Side-chain changes in a minibinder designed against Endonuclease V

The target is Endonuclease V from Candidatus Naiadarchaeales, or possibly one domain of it: MEELFPQKLTLKEANEFQDKLAARLILEDDLNDSIEKIGAATMHTRGDFITISAAIFKTDSDLKKFEIIDKNIVREKSPFPAVPGLESFRDGEILTRILRGFSKPDLFFIEGHGVNHPHKLGLASHVGLALDLPTIAVSRDFIAGRIQTVDGKDAIVENGEARGAILKSGTLKIYVSPGHRISWQTAFELAKKCTKSIYPEPLKIVQQNMIEAINSAVKT

The starting design is a 63-residue minibinder: MKEEDLEFLKRAYAKVTGNGYLTEQDKEDLKSFARFVREQIALGENVPDFKALLKALEKAIAQ

The two are predicted to dock like this:
């Protein structure tokens, strides 16, 4: 069994591992023609623990309605420290395990980074490789690259390569990046179609579920 | 270890500490980051640079 989430790494070892896996990414569309099931996941860290909220949604052909068909929220001890650029070593194994327990969606929205990352292997890319499924990263944090207009979109470009795009909602911005088995253009368009206000609706729902779970735990 | 990777970590640290105010979440992230840096020192990786970074992290956490 290939080890995809090694621990106890030097910085050099972690970055070299990321480079090796990033070479395996597929950044062109390789997903079902019809999108009927969408997964989404978000996480929150506090102290030594990580809370992950994830769900699978059945959706309609217009990507306007989302009904939860699988859901899980877990709180586990973090296996790796919080290090800028190494988030997938903290979150990825736990997230991958949770997502493998679900019915298989056509794609996952994952809060975090994708190919727009210092080593081209953000959380969504790492998990996408582990699941062998299309993944899209969505984040409020701008981490790398330069903004250029490409085909009427505010693309994020690094080394002559478009690695994501900005989705604007009023004065708010979110950063969309392909993870695996999807192009930056399709990742942007799917994120846009699923967004009613600020975030793609599947991500908004799992974030709300996480907040409710955290608030319930505090009351006890 | 590449210089650019160490510089990325230094810039990320400077971004968090540069405004003079740390949230509770910022402090928790810095404590976790400091743990990683201690592990790098124990493994003998770029010891002078990591020792300097650790000292700066500990100062920021204690403020």
């Amino acid at each position: 069994m290939e080890e995809l989430f090694p621990q106890k790494l030097t910085l050099k070892e972690a970055n070299e591992f990321q480079d090796k896996l990033a070479a395996r990414l597929i950044l062109e569309d390789d997903l079902n023609d019809s999108i009927e099931k969408i997964g989404a996941a978000t996480m929150h860290t506090r102290g030594d623990f990580i809370t992950i909220s994830a769900a699978i949604f059945k959706t309609d052909s217009d990507l306007k309605k989302f009904e939860i068909i699988d859901k899980n929220i877990v709180r586990e001890k973090s296996p790796f420290p919080a290090v800028p650029g190494l988030e997938s070593f903290r979150d990825g194994e736990i997230l991958t395990r949770i997502l493998r327990g679900f019915s298989k969606p056509d794609l996952f929205f994952i809060e975090g980074h994708g190919v727009n990352h210092p080593h081209k292997l953000g959380l969504a890319s790492h998990v996408g490789l582990a699941l062998d499924l299309p993944t899209i990263a969505v984040s409020r944090d701008f981490i790398a690259g330069r903004i250029q207009t490409v085909d009427g979109k505010d693309a994020i470009v690094e080394n002559g390569e478009a690695r994501g795009a900005i989705l604007k909602s009023g004065t708010l911005k979110i950063y969309v990046s392909p993870g695996h088995r999807i192009s930056w253009q399709t990742a942007f368009e799917l994120a846009k179609k699923c967004t009613k206000s600020i975030y793609p609706e599947p991500l908004k729902i799992v974030q709300q579920n996480m907040i409710e779970a955290i608030n319930s735990a505090v009351k006890t | 270890m590449k210089e650019e990777d160490l510089e990325f970590l230094k810039r990320a640290y400077a971004k968090v500490t540069g405004n003079g105010y740390l949230t509770e979440q910022d402090k928790e992230d810095l404590k976790s980051f400091a743990r990683f840096v201690r592990e790098q020192i124990a493994l003998g990786e770029n010891v002078p640079d990591f020792k300097a970074l650790l000292k700066a992290l500990e100062k920021a956490i204690a403020q």

The site includes a largely nonpolar target loop from Phe80 to Leu86, the stretch from Lys8 to Asn15, and a polar segment from Thr45 to Asp48. The binder meets it mainly through its first two helices. All structures and outcomes here are computed predictions, with no measured affinity behind them. Each mutant is built on the running best, initially the starting design.

The first mutant combines L9P and D29N. Binder Leu9, in helix 1, rests against target Leu11 and Pro84, while Asp29, in helix 2, grazes target Thr45 and Ala82. Next to the running best, this variant is predicted to bind worse. Asn29 hydrogen-bonds to the target's Gly47 backbone, but Pro9 keeps only a glancing contact with target Pro84. Proline may also distort the helix, and neither change is kept.

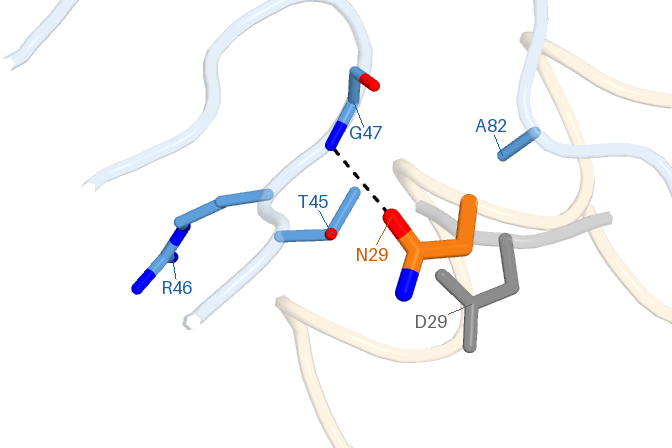
D29N beside target Thr45, Gly47 and Ala82, with the old side chain gray, the new one orange and target residues blue. In every panel, a dashed line is a polar contact in that particular model; the description keeps to bonds found in a majority of the models.

E24L and E28V both alter helix 2, where Glu24 has no lasting target contact and Glu28 hydrogen-bonds to the target's Gly47 backbone. What the pair produces is much weaker predicted binding. Leu24 remains unengaged, and Val28 touches target Gly47 without the bond. Valine may suit neither this polar patch nor the helix, although its effect is not isolated.

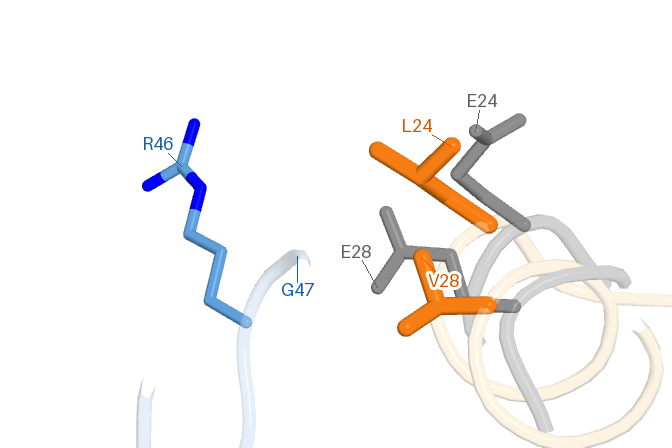
E28V and E24L, shown with target Arg46 and Gly47.

F36Y comes with E45D. Binder Phe36, in helix 2, lies among target Leu11, Phe80, Pro81, Val83 and Leu86, and the binder's loop residue Glu45 leans on target Thr10. Per the model, these changes probably impair recognition severely. Tyr36 bonds to the target's Leu11 backbone but loses packing against Leu11 and Leu86, while binder positions 40, 43 and 45 all release target Thr10. Accommodating the hydroxyl may displace this end of the helix.

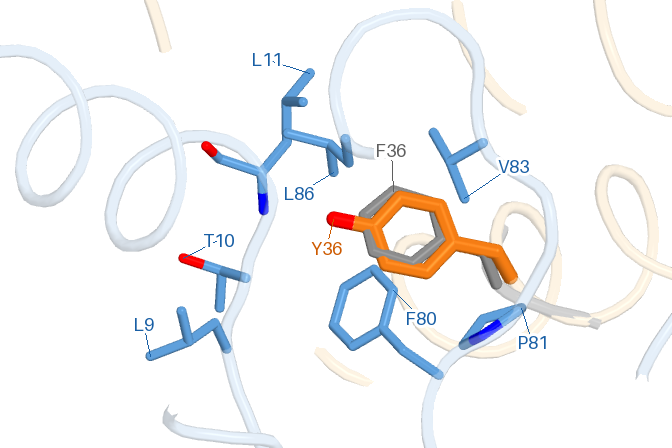
F36Y among target Leu11, Phe80, Pro81, Val83 and Leu86.

E28Q and E45K replace the binder glutamates that meet target Gly47 and Thr10. The prediction classes this pair as strongly affinity-reducing. No reliable bound arrangement emerges, so contacts cannot explain the result or apportion it between the changes.

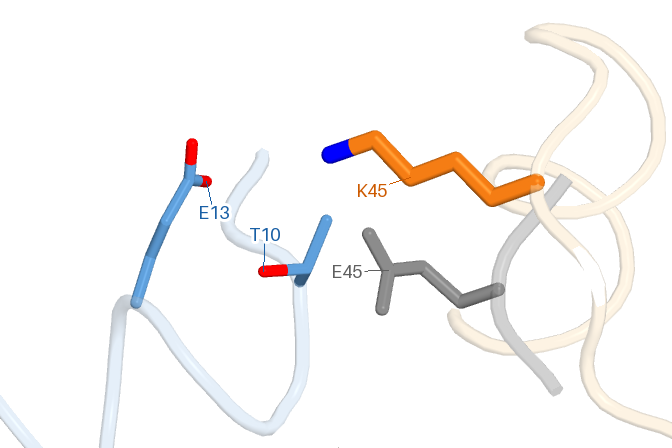
E45K laid onto the earlier design's pose, near target Thr10 and Glu13.

D5Y and F36I alter binder Asp5, which touches target Asn15 and hydrogen-bonds to target His119 from helix 1, and Phe36 in its nonpolar cluster. In this mutant, modelled binding is greatly diminished. The binder's placement becomes uncertain. Isoleucine plausibly cannot span the surface that the ring covers, but replacing Asp5 could also contribute.

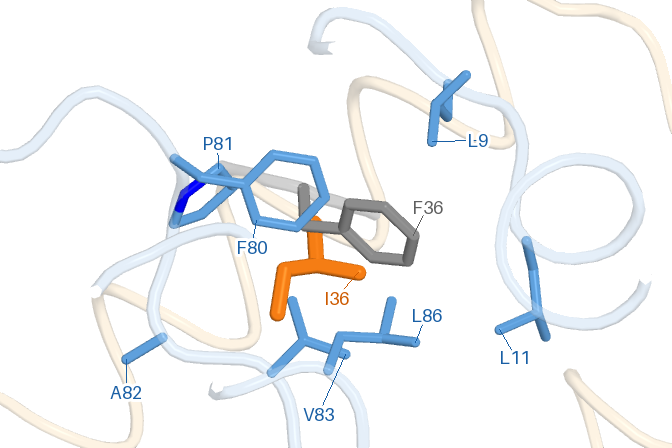
F36I superimposed on the earlier design's pose, among target Leu11, Phe80, Val83 and Leu86.

E3K, at a helix 1 position without steady target contact, is paired with D29N, where aspartate only brushes target Thr45 and Ala82. Under these changes, predicted affinity moves upward, and both enter the running best. Lys3 stays free, Asn29 again bonds to the target's Gly47 backbone, and binder Lys15 gains a salt bridge to target Asp141, though some other contacts lapse. An amide can donate a hydrogen bond to a backbone carbonyl, which a carboxylate cannot. That may explain the gain and implicates proline in the first mutant, but Lys3 could also help through its charge.

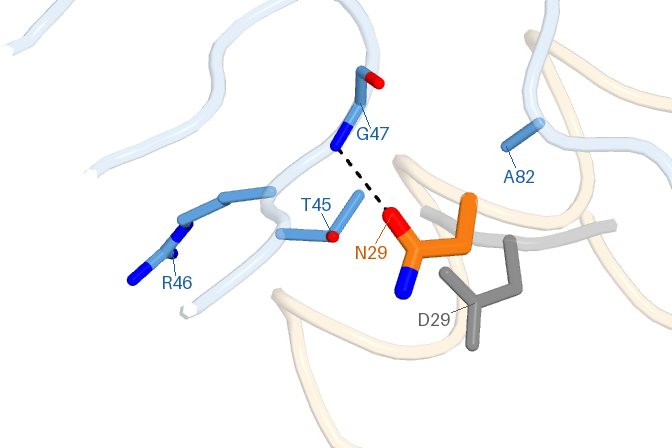
D29N alongside target Thr45, Arg46, Gly47 and Ala82.

F8T and F36V replace two binder rings: Phe8, which covers target Pro84, Gly85 and Pro118 from helix 1, and Phe36, which lies between target Leu11 and the nonpolar loop. Compared with the running best, the variant is expected to bind far worse. It has no dependable pose, perhaps because small, branched side chains leave both surfaces poorly covered.

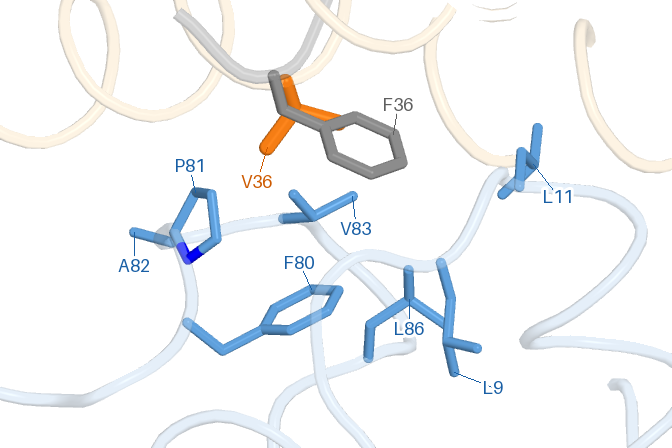
F36V laid onto the earlier design's pose, with target Leu11, Phe80, Pro81 and Val83.

D5E lengthens the binder residue bonded to target His119, and F36Y adds a hydroxyl within the cluster around target Leu11. Together they produce much weaker computed binding. Glu5 touches target Asn15 and His119 without a hydrogen bond. Tyr36 bonds to the backbone of target Leu9 and Leu11 but leaves Leu86, and binder Lys15 loses its salt bridge. The new bonds apparently fail to repay the disturbed fit.

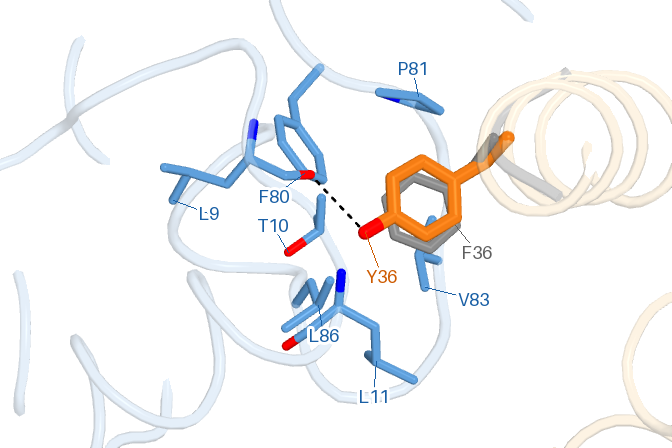
F36Y beside target Leu9, Leu11, Phe80 and Leu86.

F8K and F36Y act on the binder rings that cover target Pro84 and Pro118 and the Leu11 cluster, respectively. According to the model, recognition is probably badly impaired. No trustworthy complex is available to inspect. A charge against the target's prolines may be costly, and Tyr36 has now fared poorly with each accompanying change.

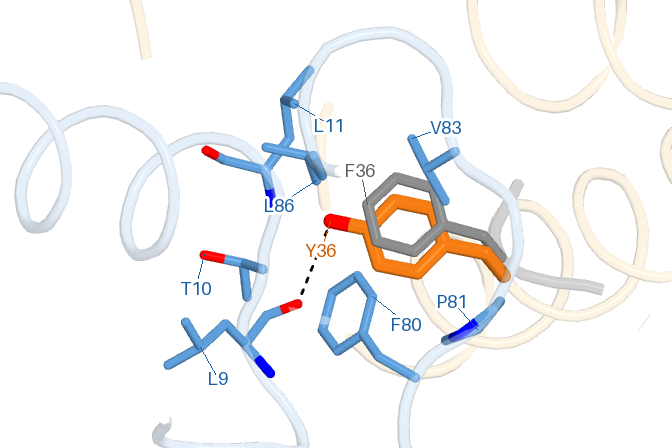
F36Y with target Leu11, Phe80, Pro81 and Val83.

M1I and S32L change binder Met1, which touches target Leu11, and Ser32 in helix 2, which fits against target Gly47 and Ala82 and bonds to Asp48 and the Ala82 backbone. The computed verdict is sharply affinity-reducing. The model cannot place this binder with confidence. Leucine lacks serine's hydroxyl and may be too bulky here, though Ile1 may share responsibility.

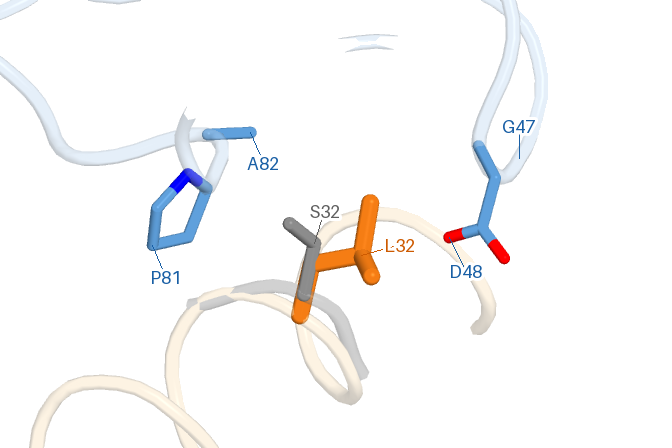
S32L near target Gly47, Asp48, Pro81 and Ala82.

K2R and E45P affect binder loops, where Lys2 skims target Asp19 and Glu45 rests on target Thr10. In this mutant, predicted binding is roughly preserved, and the running best stays unchanged. Neither new residue holds a target contact, suggesting that the old contacts contribute little.

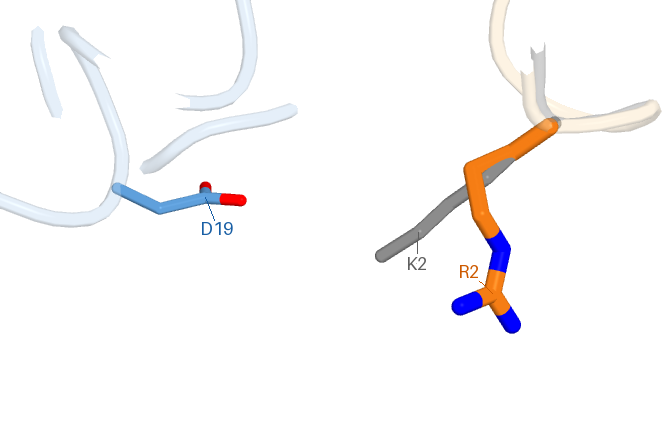
K2R shown with target Asp19.

K15H and E28Y replace binder Lys15, in helix 1, and Glu28, which now form salt bridges with target Asp141 and Arg46, respectively. Under this pair, modelled affinity moves downward. His15 disengages, while Tyr28 lies against target Gly47 and Asp48 and hydrogen-bonds to the latter. Binder Asn29 also loses its backbone bond. The lost charge pairs probably outweigh what tyrosine adds.

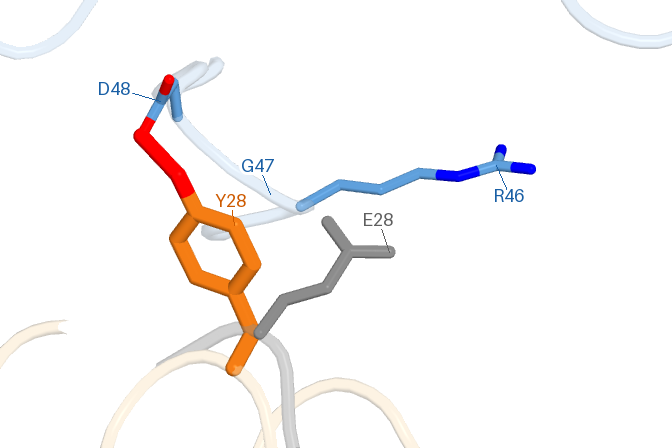
E28Y beside target Arg46, Gly47 and Asp48.

Y13L and L43R change binder Tyr13, a helix 1 residue with no stable target contact, and Leu43, which just reaches target Thr10 from the end of helix 2. Next to the running best, this variant is predicted to bind better, and both changes are carried forward. Arg43 lies against target Thr10, bonds to the Lys8 backbone and forms a salt bridge with Glu13. Binder Asn29 adds a bond to the target's Thr45 backbone. Arginine's reach and charge offer a likely explanation, although binder Leu13, still out of contact, could act through the fold.

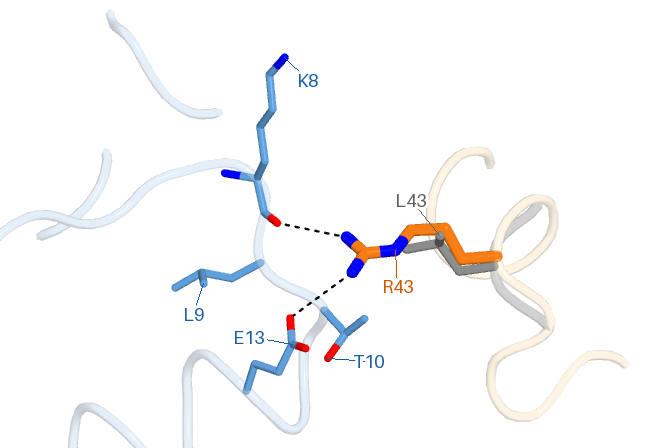
L43R alongside target Lys8, Leu9, Thr10 and Glu13.

L9M and Q40Y alter binder Leu9, against target Leu11 and Pro84, and Gln40 in helix 2, which touches target Thr10 and bonds to the Leu11 backbone. What they produce is far weaker predicted binding. Met9 loses target Pro84, Tyr40 keeps packing but forfeits the bond, and binder Phe36 parts from target Phe80 and Leu86. The larger residue at position 40 may push the nearby ring out of place.

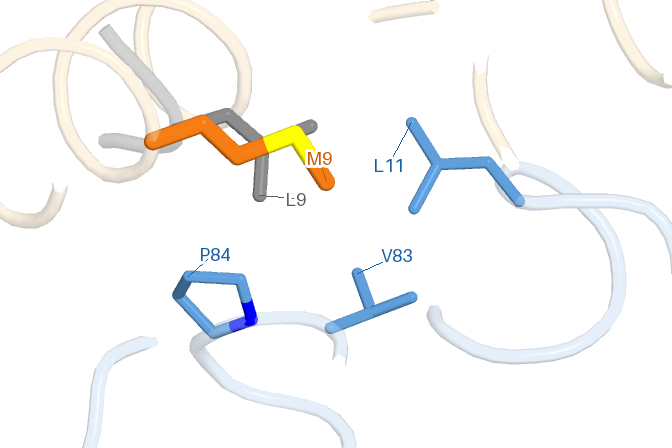
L9M near target Leu11, Val83 and Pro84.

Q40M and E45Y replace binder residues that both touch target Thr10, with Gln40 also bonding to the target's Leu11 backbone. Per the model, recognition probably suffers greatly. The bound geometry is unresolved. Because position 45 tolerates proline, suspicion falls on methionine, which lacks glutamine's hydrogen-bonding amide, though Tyr45 is not cleared.

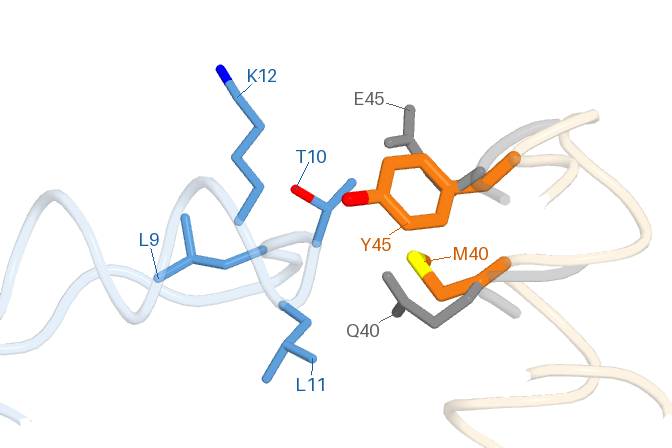
E45Y and Q40M overlaid on the earlier design's pose, with target Leu9, Thr10, Leu11 and Lys12.

Q25I and R43F change binder Gln25, which bonds from helix 2 to the target's Thr45 backbone, and Arg43, which engages target Lys8, Thr10 and Glu13. The pair is predicted to be about affinity-neutral and is not kept. Ile25 rests on target Arg46 and Phe43 on target Leu9 and Thr10, while binder Ser32 and Gln40 regain bonds to target Asp48 and the Leu9 backbone. These gains may offset the lost polar contacts.

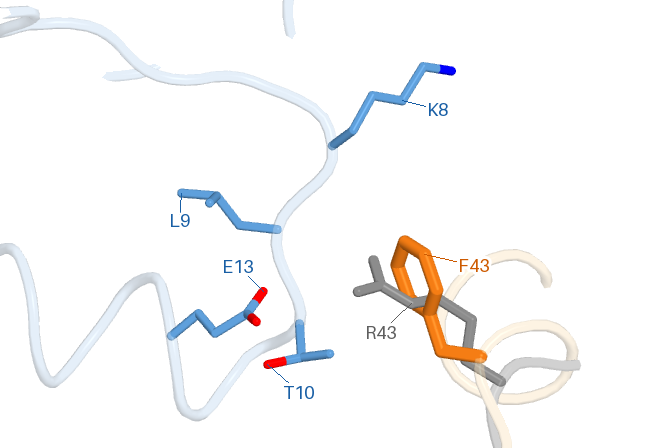
R43F beside target Lys8, Leu9, Thr10 and Glu13.

The best design overall carries E3K, Y13L, D29N and L43R, has a confidently modelled interface, and is predicted to bind far better than the start: MKKEDLEFLKRALAKVTGNGYLTEQDKENLKSFARFVREQIARGENVPDFKALLKALEKAIAQ

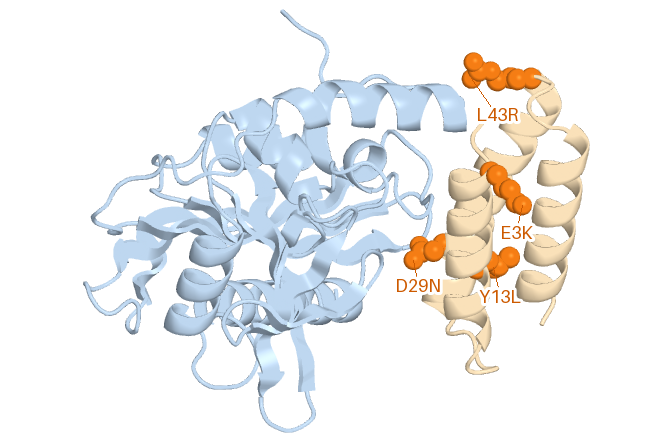
The final complex, with the target pale blue, the binder pale orange and side chains that differ from the start as orange spheres.

The predictions favor a nonpolar center in which binder Phe8, Leu9, Phe33 and Phe36 cover target Leu11 and the loop around Pro84. Phenylalanine at position 36 has the most support, since every mutant replacing it fares far worse. Around this center, they favor side chains that hydrogen-bond to the target's backbone: Asn29, a small Ser32 and Gln40. At the edges, binder Lys15, Glu28 and Arg43 face opposite charges on target Asp141, Arg46 and Glu13, although positions 25 and 43 can jointly exchange polar contacts for packing, and positions 2 and 45 show some tolerance.

Because the changes come in pairs, each single-position preference remains an inference. With that limit, the predictions argue against proline within helix 1, smaller or more polar replacements for Phe8 and Phe36, bulk at position 32, and loss of the amide at position 40 or the carboxylate at position 28.